Antibody Fv variants against a DUF2778 domain-containing protein

The target is a DUF2778 domain-containing protein from Pseudomonadota.

Target sequence: MTWVYDVKKKTFELNGKYQFSALYAGAPGYKNDPEFECVVNKGPLPRGRYRITGIPFTHHHAGKFTLRLEPYKSNNMCGRSGFLIHGDSTRHPGEASNGCIIVGPKHRKAIWESNDKEVVVI

Starting Fv, numbered sequentially along each chain: VH: QVQLVQSGAEVKKPGASVKVSCKASGYTFTHYAINWVRQAPRQGLEWMGMIFPNNGLTRYAQKFKDRVTMTRDTSTSTVYMELSSLRSEDTAVYYCARGLSPEIPHALAYWGQGTLVTVSS VL: DIVMTQTPLSLSVTPGQPASISCRSSESLVNDDGITPLYWYLHKPGQPPQLLIYLVSNRASGVPDRFSGSGSGTDFTLKISRVEAEDVGVYYCMQRKDPTRTFGGGTKVEIK

The two are predicted to dock like this:
Amino acid sequence: MTWVYDVKKKTFELNGKYQFSALYAGAPGYKNDPEFECVVNKGPLPRGRYRITGIPFTHHHAGKFTLRLEPYKSNNMCGRSGFLIHGDSTRHPGEASNGCIIVGPKHRKAIWESNDKEVVVI
Amino acid sequence: QVQLVQSGAEVKKPGASVKVSCKASGYTFTHYAINWVRQAPRQGLEWMGMIFPNNGLTRYAQKFKDRVTMTRDTSTSTVYMELSSLRSEDTAVYYCARGLSPEIPHALAYWGQGTLVTVSS
Amino acid sequence: DIVMTQTPLSLSVTPGQPASISCRSSESLVNDDGITPLYWYLHKPGQPPQLLIYLVSNRASGVPDRFSGSGSGTDFTLKISRVEAEDVGVYYCMQRKDPTRTFGGGTKVEIK
Repeated sequence: MTWVYDVKKKTFELNGKYQFSALYAGAPGYKNDPEFECVVNKGPLPRGRYRITGIPFTHHHAGKFTLRLEPYKSNNMCGRSGFLIHGDSTRHPGEASNGCIIVGPKHRKAIWESNDKEVVVI
Repeated sequence: QVQLVQSGAEVKKPGASVKVSCKASGYTFTHYAINWVRQAPRQGLEWMGMIFPNNGLTRYAQKFKDRVTMTRDTSTSTVYMELSSLRSEDTAVYYCARGLSPEIPHALAYWGQGTLVTVSS
Repeated sequence: DIVMTQTPLSLSVTPGQPASISCRSSESLVNDDGITPLYWYLHKPGQPPQLLIYLVSNRASGVPDRFSGSGSGTDFTLKISRVEAEDVGVYYCMQRKDPTRTFGGGTKVEIK
């Protein structure tokens, strides 16, 4: 099965059914707008197909239970890399993303525990 | 020097289709959306839709959604706008346009020269 | 779709005098981050539209400083401090808070 993340709606779906919402993707001024996908370090991650790789880890900036997203080679990434699913900043809420998908910890666990490793971003 | 060069004027009958081309040069084609805007005689500007050349995804204004198709050819740096089931009201100048920069993509700063499409019996 | 209403529909201005064009949106254009995607264009006869102002108040490159944009929420204004002959044309506001861009109906500026 494949997760579908809609950048504008901020929704995660599985098998065409809504599961939950992300908080946001992209930096302040660029959030949730797929037309910014080629704006390096600011726009949301480019639309395309991704695979969750490795296991959840603690990232020194992104925090606990961070999921790594690896783009398929067929994606046009606009020269961008290093995308994650991780939590919000406690010091600066709403400012944790340079393009990564910001999702609460319960929902990050749900994504991982589903054992569905494919994420299509639209 | 960013350039958008459009195909020439067209005369069509009601019910036909028209396909207007927009060839881009002077920038990285796949990094910028191309928008289509038209103006009918004595009317205002009207946004029709856009295409992202990086992945071919489109967004259309609701008014045109069932009649417009936008495509691109990355090997020629060209986008196409096809409007079907033409009516006399579709007589207009059709423009392609690109955003100012990746950071300000919605400010339409670069425009093609326009393509007059005339629909008459 | 967000409706953009421009007033007046036309202006006839003595050269060297100021002009003011109003644009009102059917809903607030402020997005979640406080950014307001409101733009102004000039469409002169026989030419493509020209970007004048982006994000409410920023002048595009090459646009004279006699043009200024202002406003917030639902109410926006384009001002020309001293109208010159080359300013003749139809002025349009445009919003991009909605993924569907919508233009105002236009304001024709003429010289008297």

All structures and outcomes here are model predictions, and none has been tested in an experiment.

Q: In round 1, would changing VH asparagine 55 to threonine likely compromise the binder's hold on the target?

A: Yes, the predicted hold is far weaker. Asn55, in CDR-H2, hydrogen bonds to target Glu37, and with threonine the model cannot place the binder reliably. The shorter, branched side chain may fail to reach that carboxylate. The starting design remains the current lead.

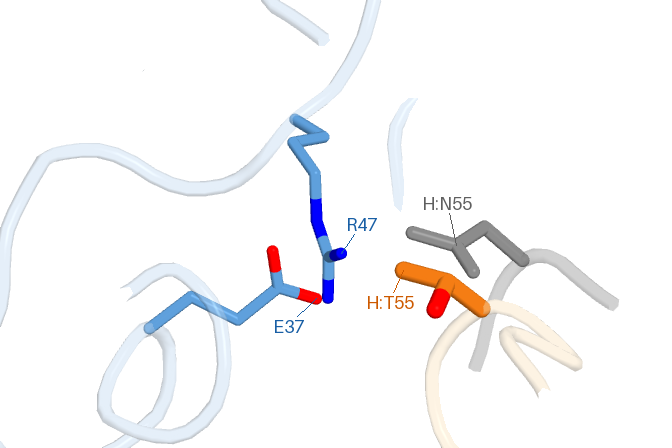
VH asparagine 55 to threonine near target Glu37 and Arg47, with the old side chain gray, the new one orange and target residues blue. Dashes in these pictures mark polar contacts in a single prediction; the discussion ignores those that don't recur across predictions.

Q: In round 2, is VH histidine 31 to tyrosine an upgrade?

A: No, it is predicted to be more of a sidegrade. Either ring at this CDR-H1 position rests against target Cys78, which may explain the tie. Small shifts elsewhere, including a hydrogen bond from the VH Glu103 backbone to target Tyr30, bring no net gain, and His31 stays.

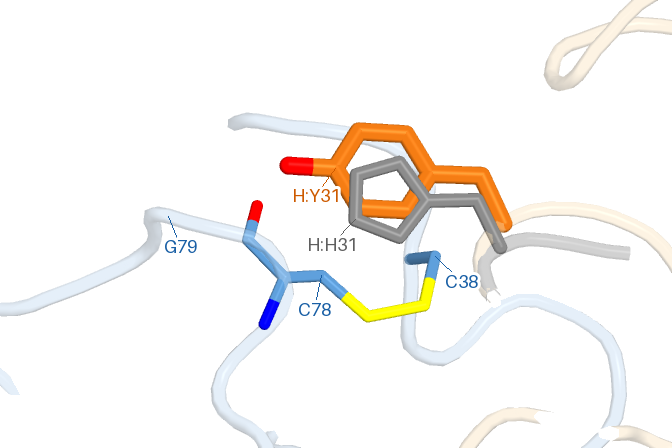
VH histidine 31 to tyrosine beside target Cys38, Cys78 and Gly79.

Q: In round 3, does VH glutamate 103 to valine improve binding to the target?

A: No, it makes predicted binding worse. Glu103, in CDR-H3, only grazes target Tyr30, Phe36 and Val39, yet the valine variant has no dependable docked structure. Such light contacts do not explain the loss. Glutamate is retained.

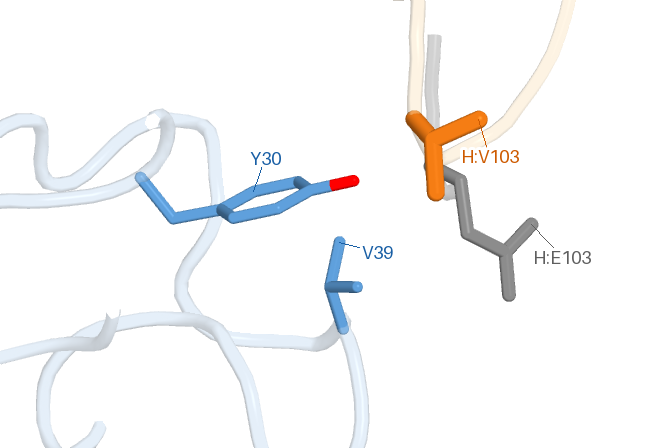
VH glutamate 103 to valine beside target Tyr30 and Val39.

Q: In round 4, would VH histidine 31 to asparagine likely loosen the binder's hold?

A: Yes, a weaker hold is expected. His31 lies against target Cys78, whereas asparagine leaves the binder's placement uncertain. Since tyrosine is tolerated, this spot may prefer the broad surface of a ring to a small amide. The edit is dropped.

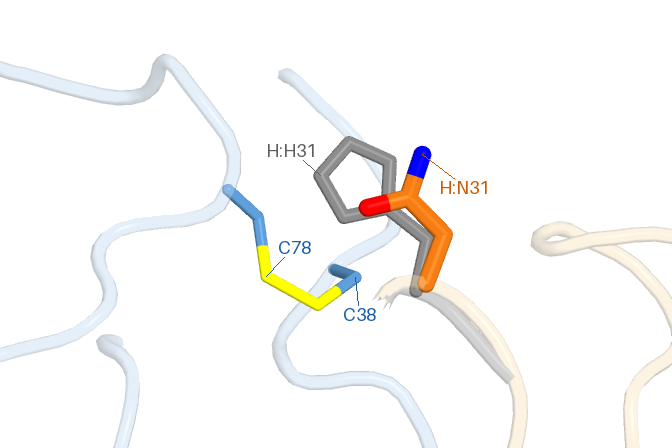
VH histidine 31 to asparagine, overlaid on the earlier design's pose, near target Cys38 and Cys78.

Q: In round 5, is combining VH threonine 30 to leucine, VH asparagine 54 to threonine and VH proline 102 to tryptophan an upgrade?

A: No, it is a large predicted downgrade. In the current lead, Asn54 of CDR-H2 hydrogen bonds to target Glu37 and leans on target Asn76. Thr30 just brushes that same asparagine, and Pro102 skims target Phe36, Cys38 and Val39. The variant yields no trustworthy complex and is discarded. Losing the amide or adding bulky tryptophan could be responsible, but the edits cannot be separated.

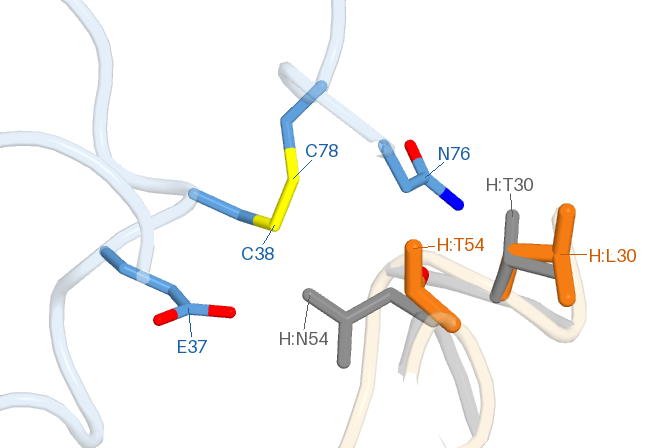
VH asparagine 54 to threonine and threonine 30 to leucine, overlaid on the earlier design's pose, near target Glu37, Cys38, Asn76 and Cys78.

Q: In round 6, does VL aspartate 33 to glutamate improve binding?

A: Yes, predicted binding improves greatly. In CDR-L1, Asp33 sits against target Pro28 and Gly29 and hydrogen bonds to the Gly29 backbone. Glu33 keeps that bond and lies against target Gly29 and Lys31. Its extra methylene plausibly lets the carboxylate meet this loop more comfortably. VH Glu103 and His106 also settle against target Val39 and Phe36, respectively. This variant becomes the current lead.

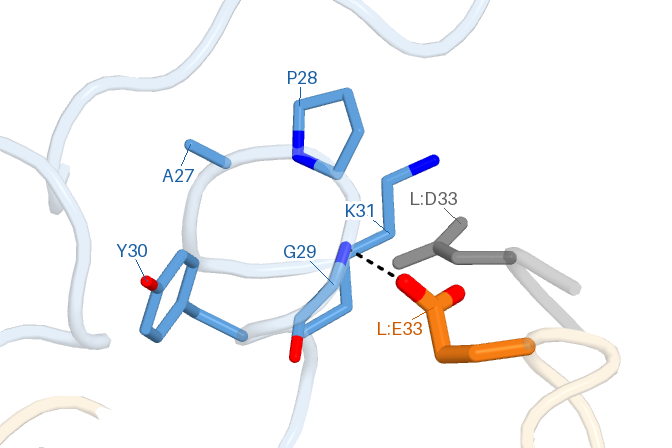
VL aspartate 33 to glutamate along the target loop from Ala27 to Lys31.

Q: In round 7, would VH serine 101 to asparagine, VH glutamate 103 to aspartate and VL glutamate 33 to aspartate together compromise the hold?

A: Yes, the modelled hold is much weaker. VH position 101 makes no lasting target contact either way. VH Asp103 trades the packing against target Val39 for a salt bridge with target Lys42 and a hydrogen bond from its own backbone to target Tyr30. VL Asp33 keeps the bond to target Gly29 but loses its packing. Undoing round 6 is a plausible cause, though it is not isolated here. The current lead stands.

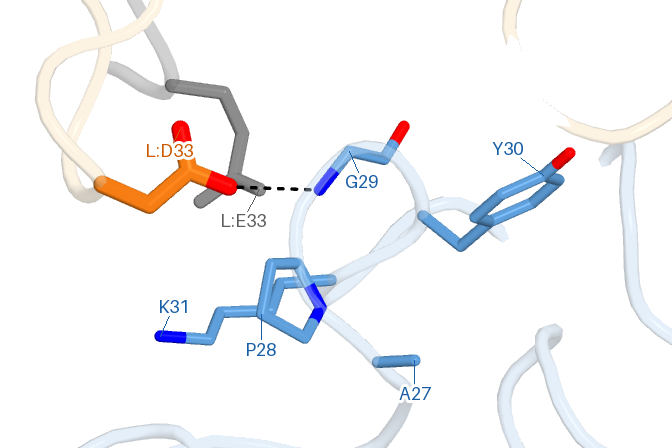
VL glutamate 33 to aspartate beside target Pro28, Gly29 and Lys31.

Q: In round 8, is VH methionine 50 to tyrosine an upgrade?

A: No, the prediction is a sidegrade. Both side chains at this CDR-H2 position press against target Glu35, suggesting room for either a flexible chain or a ring. VH His106 loses its hydrogen bond to that glutamate at no evident net cost. Met50 stays.

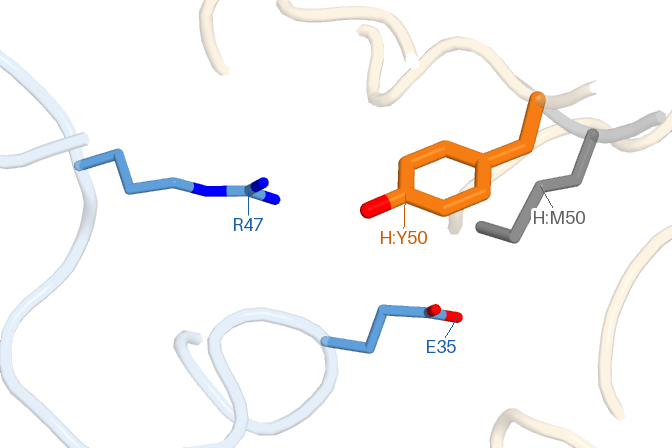
VH methionine 50 to tyrosine near target Glu35 and Arg47.

Q: In round 9, does VL proline 99 to tyrosine improve binding?

A: No, it is computed to be roughly neutral. Pro99, in CDR-L3, touches target Lys8, and the larger tyrosine also reaches target Pro34. The hydrogen bond from VH His106 to target Glu35 again disappears. The added surface brings no overall benefit, and the edit is not kept.

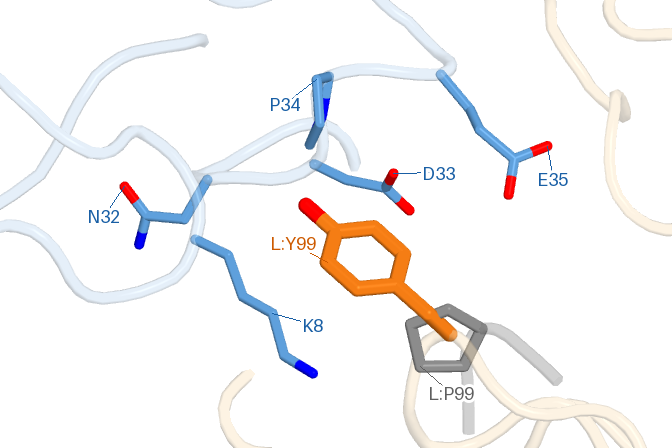
VL proline 99 to tyrosine near target Lys8 and Asn32 through Glu35.

Q: In round 10, would VH proline 102 to leucine likely compromise the hold?

A: Unlikely; the hold is predicted to tighten. Pro102, in CDR-H3, grazes target Phe36 and Val39, and leucine adds only a faint touch on target Cys38. These contacts hardly explain the gain, although leucine may suit the nonpolar patch or free the loop from proline's backbone constraint. Leu102 joins the current lead.

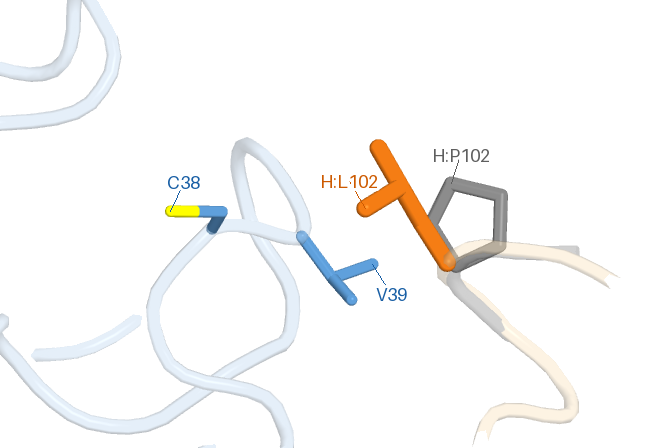
VH proline 102 to leucine beside target Cys38 and Val39.

Q: In round 11, is VH asparagine 55 to glycine an upgrade?

A: No, it is a predicted downgrade. Glycine has no side chain to hydrogen bond with target Glu37. The bonds from the VH Asn54 backbone to target Asn76 and from VH His106 to target Glu35 also vanish. Together with round 1, this suggests that the position needs a donor with asparagine's reach, and Asn55 stays.

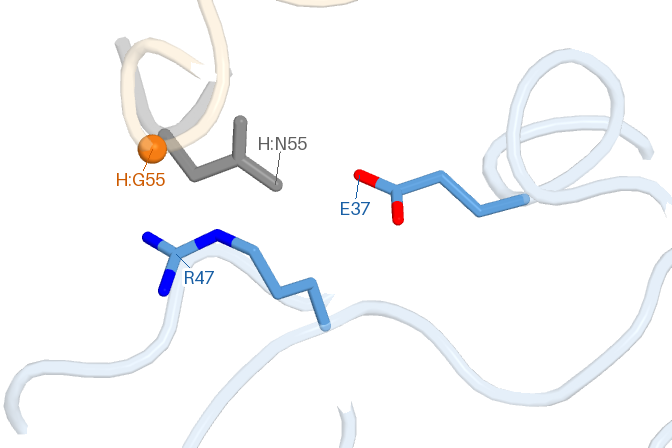
VH asparagine 55 to glycine near target Glu37 and Arg47.

Q: In round 12, does pairing VL proline 37 to glycine with VL proline 99 to aspartate improve binding?

A: Yes, binding is predicted to improve. Position 37, in CDR-L1, has no steady contact with the target before or after. Asp99 rests against target Lys8 as proline does, and its negative charge may suit the lysine, though no salt bridge appears. Elsewhere, VH Thr30 replaces the VH Asn54 backbone in hydrogen bonding to target Asn76, while target Glu35 gains contact with VH Pro105 and loses its bond to VH His106. Neither edit can be credited alone, and both enter the current lead.

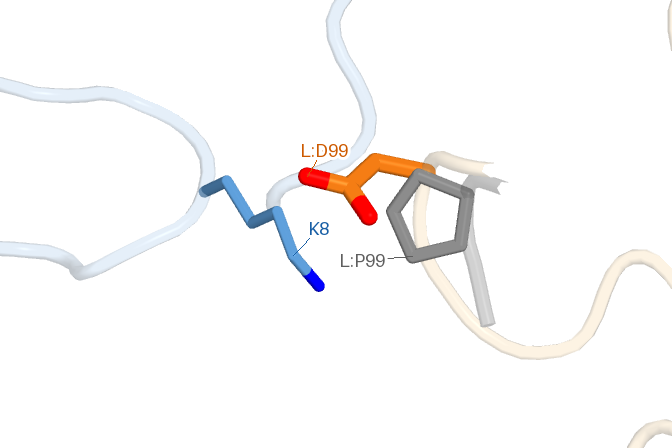
VL proline 99 to aspartate beside target Lys8.

Q: In round 13, would VH serine 101 to asparagine with VL glutamate 33 to aspartate likely weaken the hold?

A: Yes, the computed hold weakens. VH position 101 still makes no lasting contact. VL Asp33 keeps glutamate's packing and hydrogen bonds to the backbone of target Tyr30 and Lys31 as well as Gly29, so the contacts do not explain the decline. The result agrees with round 6 in favoring the longer acid, but an indirect effect of Asn101 is possible. Neither edit is kept.

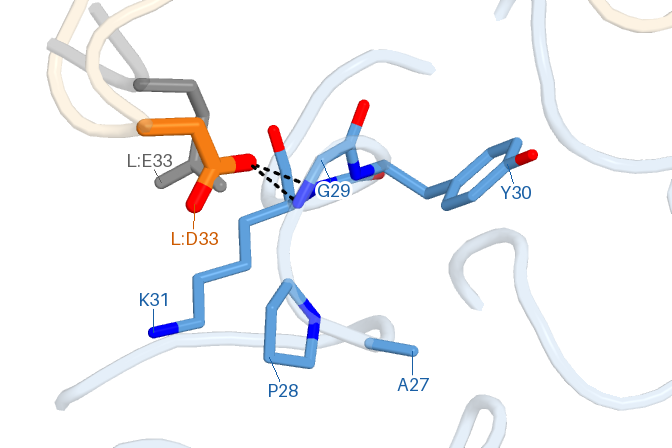
VL glutamate 33 to aspartate beside target Gly29, Tyr30 and Lys31.

Q: In round 14, is the set of VH asparagine 55 to aspartate, VL arginine 96 to glutamine and VL aspartate 99 to asparagine an upgrade?

A: No, it is a steep predicted downgrade. VH Asp55 forms a salt bridge with target Arg47 but gives up the hydrogen bond to target Glu37, which a charged carboxylate cannot donate. In CDR-L3, Arg96 forms salt bridges with target Asp33 and Glu35, and neutral glutamine loses both. VL Asn99 scarcely reaches target Lys8. Removing partners from three target acids probably outweighs the gains, including a restored bond from VH His106 to target Glu35, though no single edit can be blamed. The current lead is unchanged.

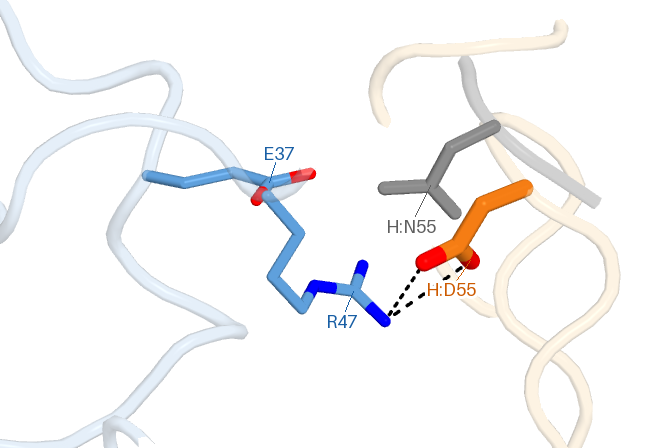
VH asparagine 55 to aspartate near target Glu37 and Arg47.

Q: In round 15, do VH alanine 33 to glycine, VH phenylalanine 52 to lysine and VL isoleucine 35 to alanine together improve binding?

A: Yes, modelled binding improves. Phe52, in CDR-H2, lies against target Glu35 and Arg47, whereas lysine forms a salt bridge with target Glu37. VH Gly33 gives up a faint touch on target Glu35, and VL Ala35 loses contact with target Gly29. VH Asn54 now meets target Cys78, and VH Thr30 loses its bond to target Asn76. The new charge pair may drive the gain, but the credit belongs to the group, and all three edits are carried forward.

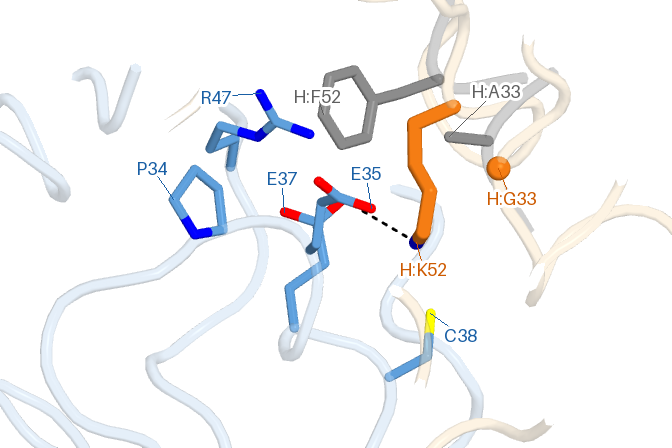
VH phenylalanine 52 to lysine and alanine 33 to glycine near target Glu35, Glu37 and Arg47.

Q: In round 16, would VL glutamate 33 to aspartate, VL aspartate 98 to proline and VL aspartate 99 to proline likely compromise the hold?

A: Yes, it is expected to weaken sharply. In the current lead, Glu33 engages target Gly29 and Lys31, Asp98 brushes target Lys8 and Asp33, and Asp99 rests on that same lysine. The variant cannot be placed with confidence. Shortening the acid and stiffening CDR-L3 with adjacent prolines may both contribute. The edits are dropped.

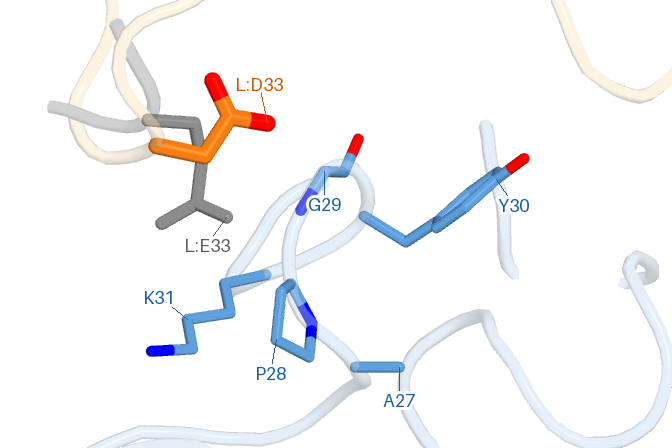
VL glutamate 33 to aspartate with target Ala27 through Lys31.

The best design overall comes from round 15 and is predicted to bind far better than the start, with a confidently modelled interface. It carries VH Gly33, Lys52 and Leu102, and VL Glu33, Ala35, Gly37 and Asp99.

Final sequence: VH: QVQLVQSGAEVKKPGASVKVSCKASGYTFTHYGINWVRQAPRQGLEWMGMIKPNNGLTRYAQKFKDRVTMTRDTSTSTVYMELSSLRSEDTAVYYCARGLSLEIPHALAYWGQGTLVTVSS VL: DIVMTQTPLSLSVTPGQPASISCRSSESLVNDEGATGLYWYLHKPGQPPQLLIYLVSNRASGVPDRFSGSGSGTDFTLKISRVEAEDVGVYYCMQRKDDTRTFGGGTKVEIK

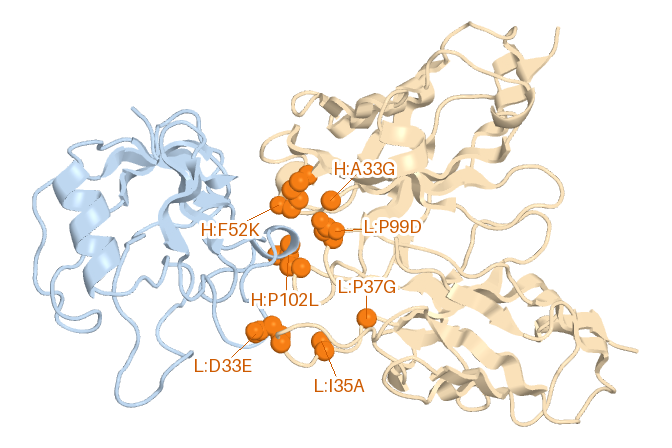
The final complex, with the target pale blue, the binder pale orange and side chains that differ from the start as orange spheres.

The predictions favor a binder that meets the target's acids with positive charges and hydrogen bond donors. VL Arg96 pairs with target Asp33 and Glu35, VL Arg101 also pairs with Glu35, and VH Lys52, Asn54 and Asn55 converge on target Glu37. The clearest gain from one edit is glutamate at VL 33, reaching the backbone of target Gly29. Around these polar contacts, the predictions favor a ring at VH 31 against target Cys78, leucine at VH 102 and glutamate at VH 103, with VH Pro105 and His106 covering target Glu35 and Phe36. VH 50 and VL 99 accept tyrosine without benefit.

The predictions disfavor threonine or glycine at VH 55, asparagine at VH 31, valine at VH 103 and aspartate at VL 33. Replacing VH Asn54 or VL Arg96, or placing prolines at both VL 98 and 99, also looks risky, though that evidence comes only from combined edits.